How does a small protein grip a surface made largely of β-strands, where backbone groups need hydrogen-bond partners and greasy side chains lie among charged ones? That is the problem posed by FliN, a flagellar motor switch protein from Alphaproteobacteria. All structures and binding outcomes here come from computation, not from the bench.

The target: MNAMTPGAMTGAPMDSATPDLGAFGAISVRLSVEVGAVRMSLREVLALQVGSVHALDRRVDQPVDVLINDRLIARGEIVSIGDRFGVKLTEIVAGGLA

Our starting minibinder, and first working design: GLDEEVRVTVFLPDPAEQASPRFRALEERARARARSLREDPEEAARVRRAAGADPDQITVHAYLDGDGEIAFYRVDPDGRVYPLPERIRRVAS

Predicted complex (target, then binder):
Amino acid sequence: MNAMTPGAMTGAPMDSATPDLGAFGAISVRLSVEVGAVRMSLREVLALQVGSVHALDRRVDQPVDVLINDRLIARGEIVSIGDRFGVKLTEIVAGGLA
Amino acid sequence: GLDEEVRVTVFLPDPAEQASPRFRALEERARARARSLREDPEEAARVRRAAGADPDQITVHAYLDGDGEIAFYRVDPDGRVYPLPERIRRVAS
């Protein structure tokens, strides 16, 4: 992600206090939750095998990143919801409003 | 070249992925591994040392899923498990 163009923010900004997406009702969005990353050479990727362990660029107490259309808009914590995982938002990123 | 770096990004699976039999099978294996590491502190320390991980750094463990693709799961020091799909993203730097 070497050349990141700021996303065009059309419509109302997302606010953590009111997670109503009505302002985005006609807009298609792609939501993703990034836990972390690691840099590897292609040689290291090809050498991956069962049991390989890799350290991510995140700490266990660091929030995950929440992206819409590949733009960071929020951070949060992974939580259990029944037998599934979700994200509880803890911060709205100011750059995500621009 | 084989020395080209890529950024391997790990994402939380979406709800459909989490409901899948592949994810459930991965989760069972990840929980078994987490239990094994809790019962063997020397092995747990060796594994993290080999990855160069600080004590509070997130680590992911590679696993081949049922159709031969690399997947990752995360095990926290307290044994909590997050089976996470992996996506390789090429970043030319």
């Amino acid at each position: 992600m070497n050349a990141m163009t700021p996303g065009a923010m059309t419509g109302a900004p997302m606010d953590s206090a009111t997670p109503d997406l009505g302002a985005f009702g006609a807009i298609s969005v792609r939501l993703s939750v990034e836990v972390g990353a690691v840099r590897m050479s292609l040689r290291e990727v090809l050498a991956l095998q069962v049991g390989s362990v890799h350290a991510l660029d995140r700490r266990v107490d660091q929030p995950v990143d929440v992206l819409i259309n590949d733009r960071l808009i929020a951070r949060g914590e992974i939580v259990s919801i029944g037998d599934r995982f979700g994200v509880k938002l803890t911060e709205i990123v100011a750059g995500g409003l621009a | 070249g084989l020395d080209e770096e890529v950024r391997v990004t790990v994402f939380l699976p979406d709800p459909a992925e989490q409901a899948s039999p592949r994810f459930r099978a991965l989760e069972e294996r990840a929980r078994a591994r987490a239990r094994s590491l809790r019962e063997d502190p020397e092995e747990a320390a060796r594994v993290r040392r080999a990855a160069g991980a600080d004590p509070d750094q997130i680590t992911v463990h590679a696993y081949l899923d049922g159709d031969g693709e690399i997947a990752f799961y995360r095990v926290d020091p307290d044994g909590r498990v997050y089976p996470l799909p992996e996506r390789i993203r090429r970043v030319a730097s």

Could you tell me whether the binder change Glu4Met improves affinity? Prediction: no, affinity drops sharply. Glu4 packs against target Leu42 and shares a backbone hydrogen bond with it. Methionine might seem a natural partner for leucine, yet the mutant has no reliable bound structure.

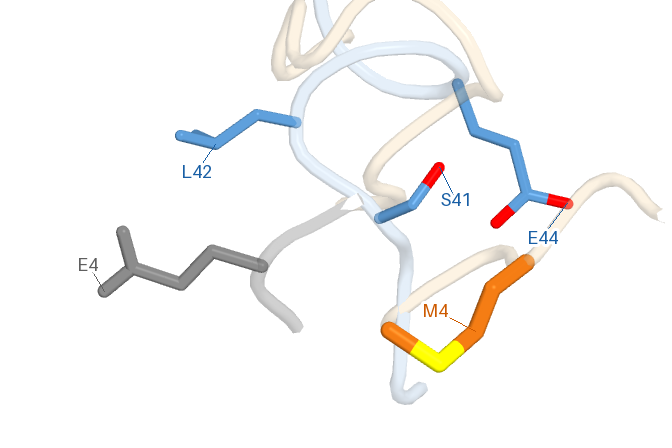
Glu4Met laid onto the earlier pose near target Ser41, Leu42 and Glu44, with the old side chain gray, the new orange and target residues blue. The close-ups each come from a single predicted structure, whose polar contacts are dashed; the text goes by what most predictions agree on, which may be fewer bonds.

Does the Glu4Ala mutant bind less or more avidly than the working design? Prediction: far less avidly. Again no trustworthy pose emerges. Long and short nonpolar replacements both fare badly, so the carboxylate may matter, although the contact with target Leu42 does not explain why.

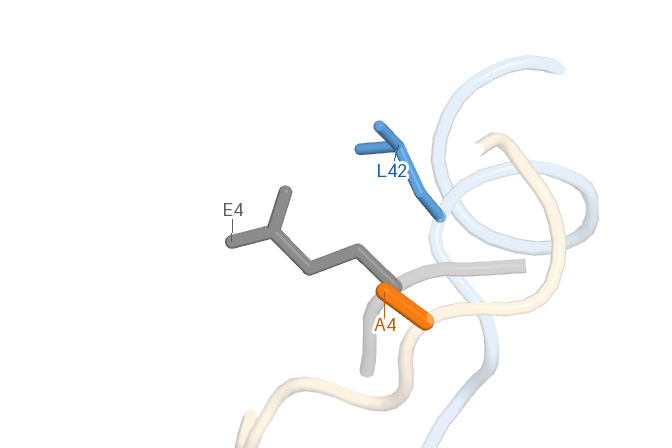
Glu4Ala beside target Leu42.

Does Val60Leu damage the interface? Prediction: yes, binding likely suffers. Binder Val60 lies in a strand, hydrogen-bonded through its backbone to target His54 and packed against both His54 and Leu56. Leucine keeps all but the His54 packing. Perhaps the longer side chain fits this space poorly.

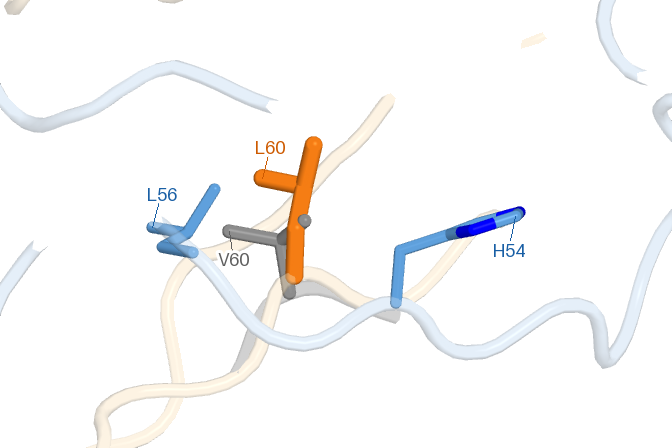
Val60Leu with target His54 and Leu56.

How would you characterise the joint impact of Glu4Ile, Leu12Phe and Ala62Tyr on the bound state? Prediction: it is strongly destabilised. The original residues make backbone hydrogen bonds to target Leu42, Val33 and the Gly51–Ser52 pair, respectively; the mutant cannot be placed with confidence. Losing Glu4 could be enough, so we cannot judge the two aromatics.

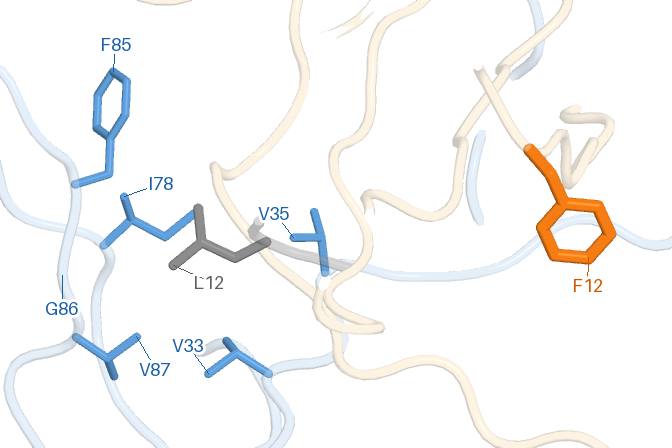
Leu12Phe laid onto the earlier pose near target Val33, Val35, Ile78 and Phe85.

Is binding worse or better with Arg24Asn? Prediction: better. Arg24, in the binder's second helix, forms a salt bridge with target Asp83, while asparagine has no lasting target contact. The contacts do not account for the gain. This mutant becomes the working design.

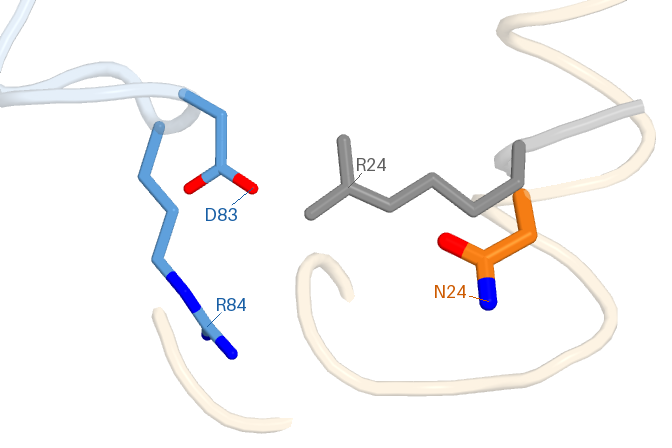
Arg24Asn near target Asp83 and Arg84.

What is the binding outcome of Phe72Trp? Prediction: a reduction. Phe72, in the binder's third strand, only grazes target Leu48. Tryptophan packs against Leu48 and reaches target His54 too. The larger ring may be awkward to accommodate; more contact need not mean a better fit.

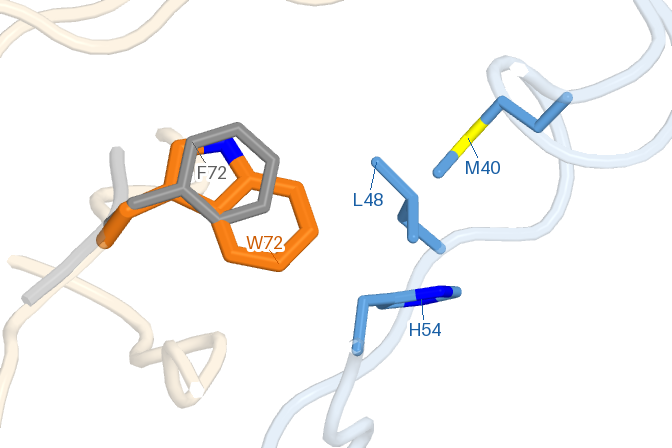
Phe72Trp among target Met40, Leu48 and His54.

Do Ala53Ser, Gln57Glu and Arg90Ala together improve affinity? Prediction: no, it falls steeply. Binder Ala53 brushes target Ala55, and Arg90 has no persistent partner. Gln57 packs on Ala55 and hydrogen-bonds to the backbone of target Leu56. Glutamate lacks glutamine's amide donor, which could matter, but with three changes and no dependable pose the cause stays open.

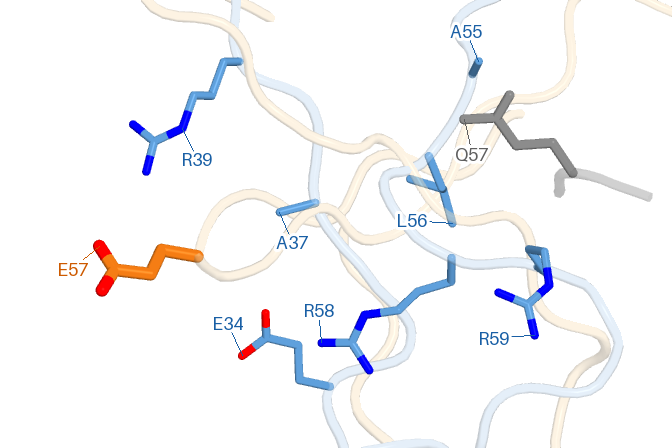
Gln57Glu laid onto the earlier pose near target Ala55, Leu56, Arg58 and Arg59.

Does a mutant carrying Leu2Ser, Val47Gln and Val60Ala bind less or more avidly? Prediction: much less avidly. Serine gives up Leu2's backbone bonds to target Leu42 and Arg43 and its packing on Arg43, and binder Asp3 loses its salt bridge to that arginine. Gln47 still meets target Val53, while Ala60 loses the packing on target His54. A loosened N-terminus is a plausible cause, though not an isolated one.

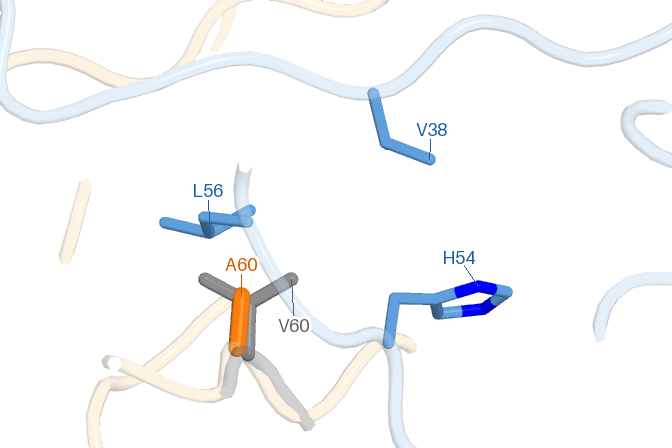
Val60Ala with target Val38, His54 and Leu56.

Do Arg7Glu, Val10Phe and Val60Ala damage the interface? Prediction: no, they likely benefit binding. In the binder's first strand, Arg7 pairs with target Glu34 but sits near the like charge of target Arg58; glutamate forms a salt bridge with target Arg39 instead. Phe10 keeps its backbone bonds to target Val35 and Gly36 and reaches target Leu56. Ala60 retains only its backbone bond, possibly making room for that ring. No single change can claim the credit, and all three enter the working design.

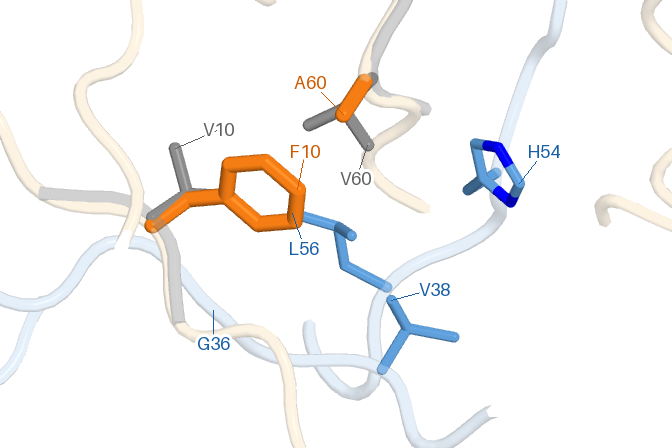
Val10Phe and Val60Ala with target Gly36, Val38, His54 and Leu56.

What does the reversal Asn24Arg do to the bound state? Prediction: it is essentially unaltered. The salt bridge to target Asp83 returns, but with target Arg84 close by, attraction and repulsion may cancel. Asparagine's earlier advantage seems to depend on context. We keep Asn24.

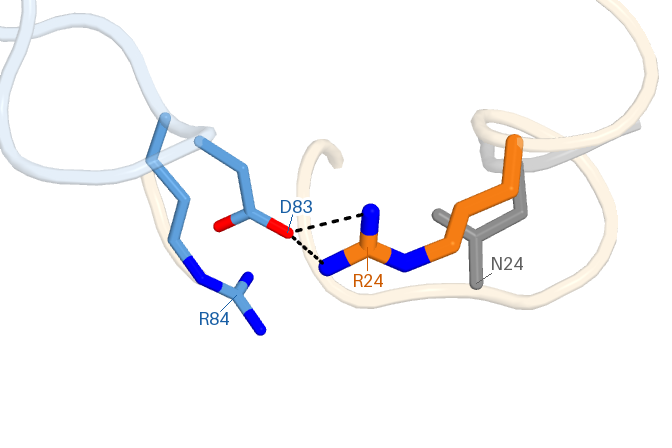
Asn24Arg near target Asp83 and Arg84.

Is binding worse or better with Phe10Gly, Gln57Ala and Thr59Tyr? Prediction: far worse, with no credible pose. These changes remove the ring on target Leu56 and the amide that bonds to its backbone, and put a bulky residue where threonine meets target Val53 and His54. Any of them could be responsible.

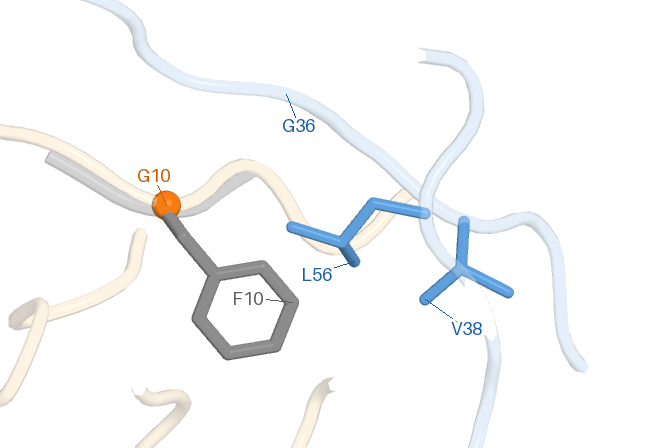
Phe10Gly with target Gly36, Val38 and Leu56.

What is the binding outcome of Leu2Phe? Prediction: no meaningful shift. Phenylalanine preserves the backbone bonds to target Leu42 and Arg43 and the packing on Arg43, while trading side-chain contact with Leu42 for target Leu46. Either large hydrophobe appears to serve against this helix. Leu2 stays.

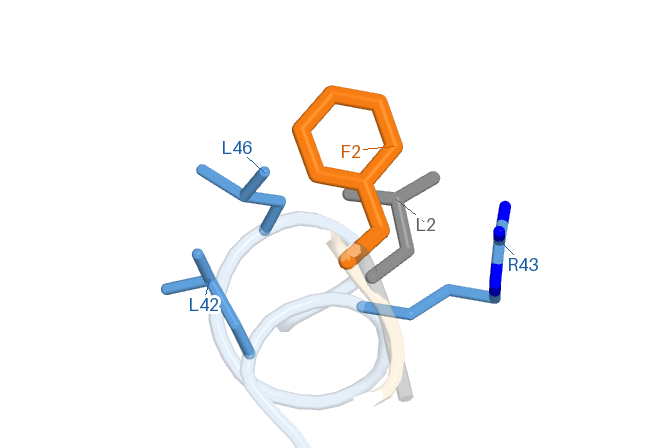
Leu2Phe against target Leu42, Arg43 and Leu46.

Do Phe11Asp, Gln18Ile and Arg87Ser improve affinity? Prediction: no, affinity drops. Phe11 covers target Ser32, Val33 and Glu34; aspartate packs only on Val33 and brings negative charge near Glu34. Isoleucine cannot make Gln18's hydrogen bond to the backbone of target Phe85. Serine loses Arg87's salt bridge to target Asp70, though it also removes a like charge near target Arg30. Several losses may add up.

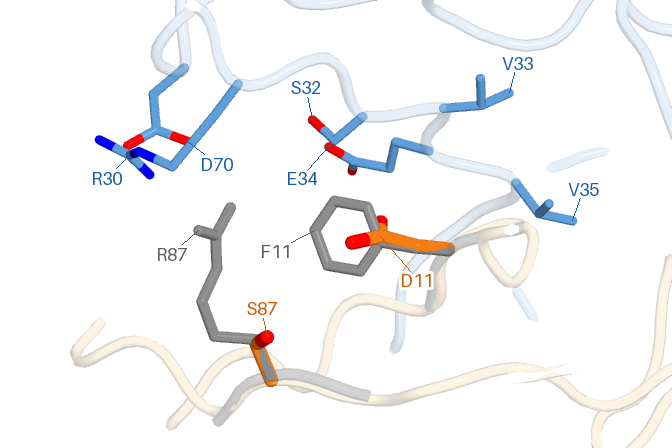
Phe11Asp and Arg87Ser with target Arg30, Ser32, Val33, Glu34 and Asp70.

Does the mutant with Phe10Ile, Arg33Asp and Phe72Ile bind less or more avidly? Prediction: far less avidly. Ile10 still touches target Leu56 and adds target Val35, but Asp33 abandons arginine's packing on target Val50, and Ile72 scarcely reaches target Leu48. Binder Glu7 also loses its salt bridge to target Arg39. We cannot apportion the damage.

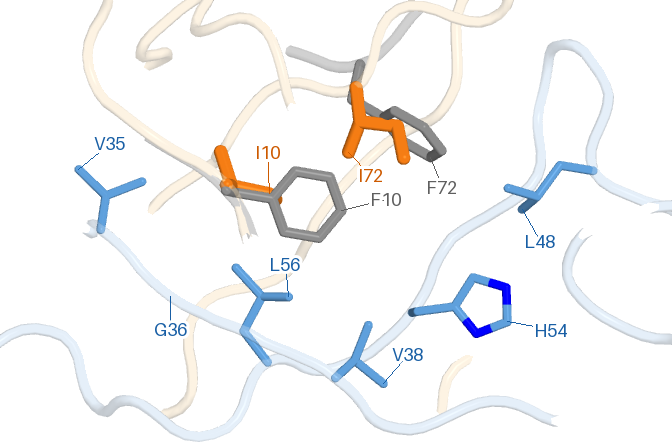
Phe10Ile and Phe72Ile with target Val35, Leu48 and Leu56.

Does Glu27Leu damage the interface? Prediction: no, it likely benefits binding. Glu27, in the binder's second helix, has no regular partner, whereas leucine packs on target Phe85. Binder Phe23 also settles against target Arg84 and Phe85, and binder Leu12 against target Gly86. Leucine probably completes a hydrophobic cluster around the target's ring. We carry it forward.

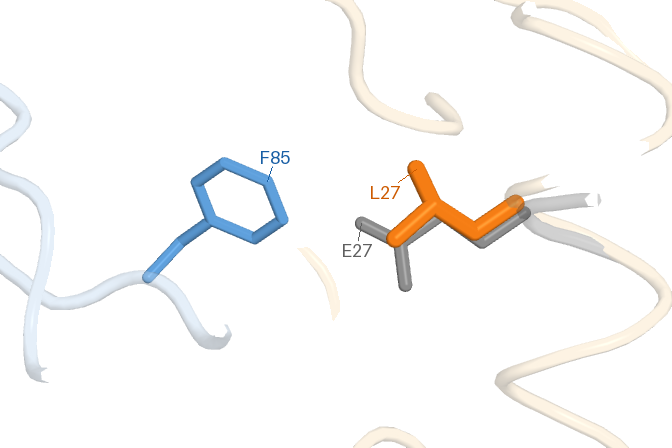
Glu27Leu beside target Phe85.

How does Arg74Leu affect the bound state? Prediction: it is strongly destabilised. Arg74, in the binder's third strand, lightly touches target Val35, Val60 and Ile78. Leucine packs on target Leu56, but binder Val8, Thr9 and Leu12 lose their packing on target Met40, Ala37 and Ile78, respectively. The change seems to unsettle the first strand.

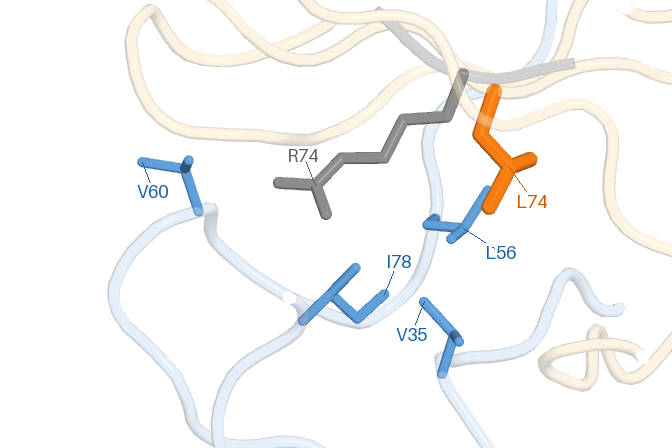
Arg74Leu among target Val35, Leu56, Val60 and Ile78.

The best design overall carries Arg7Glu, Val10Phe, Arg24Asn, Glu27Leu and Val60Ala, and is predicted to bind far better than the start, with a confidently modelled interface.

Its sequence: GLDEEVEVTFFLPDPAEQASPRFNALLERARARARSLREDPEEAARVRRAAGADPDQITAHAYLDGDGEIAFYRVDPDGRVYPLPERIRRVAS

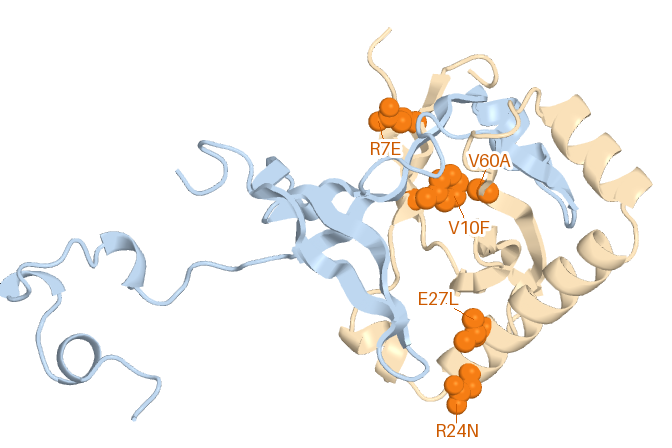
The whole final complex, with the target pale blue, the binder pale orange and the side chains that differ from the start as orange spheres.

So what does this target want? The predictions favor backbone pairing along two stretches: binder residues 2–12 against target Val33–Arg43, and binder residues 56–62 against target Gly51–Val60. They favor a large hydrophobe at binder position 2, glutamate at 4, leucine at 27 against target Phe85, moderate bulk like phenylalanine at 72, and arginine at 74. As a set, they favor glutamate at 7 facing target Arg39, phenylalanine at 10 on target Leu56, and alanine at 60. Phe11, Gln18 and Gln57 look worth keeping in the binder, though they are changed only in combinations.

The predictions argue against nonpolar residues at binder position 4, leucine at 60 or 74, and tryptophan at 72, and more tentatively against charges placed beside like charges. An added contact, even a salt bridge, is no guarantee of better predicted binding.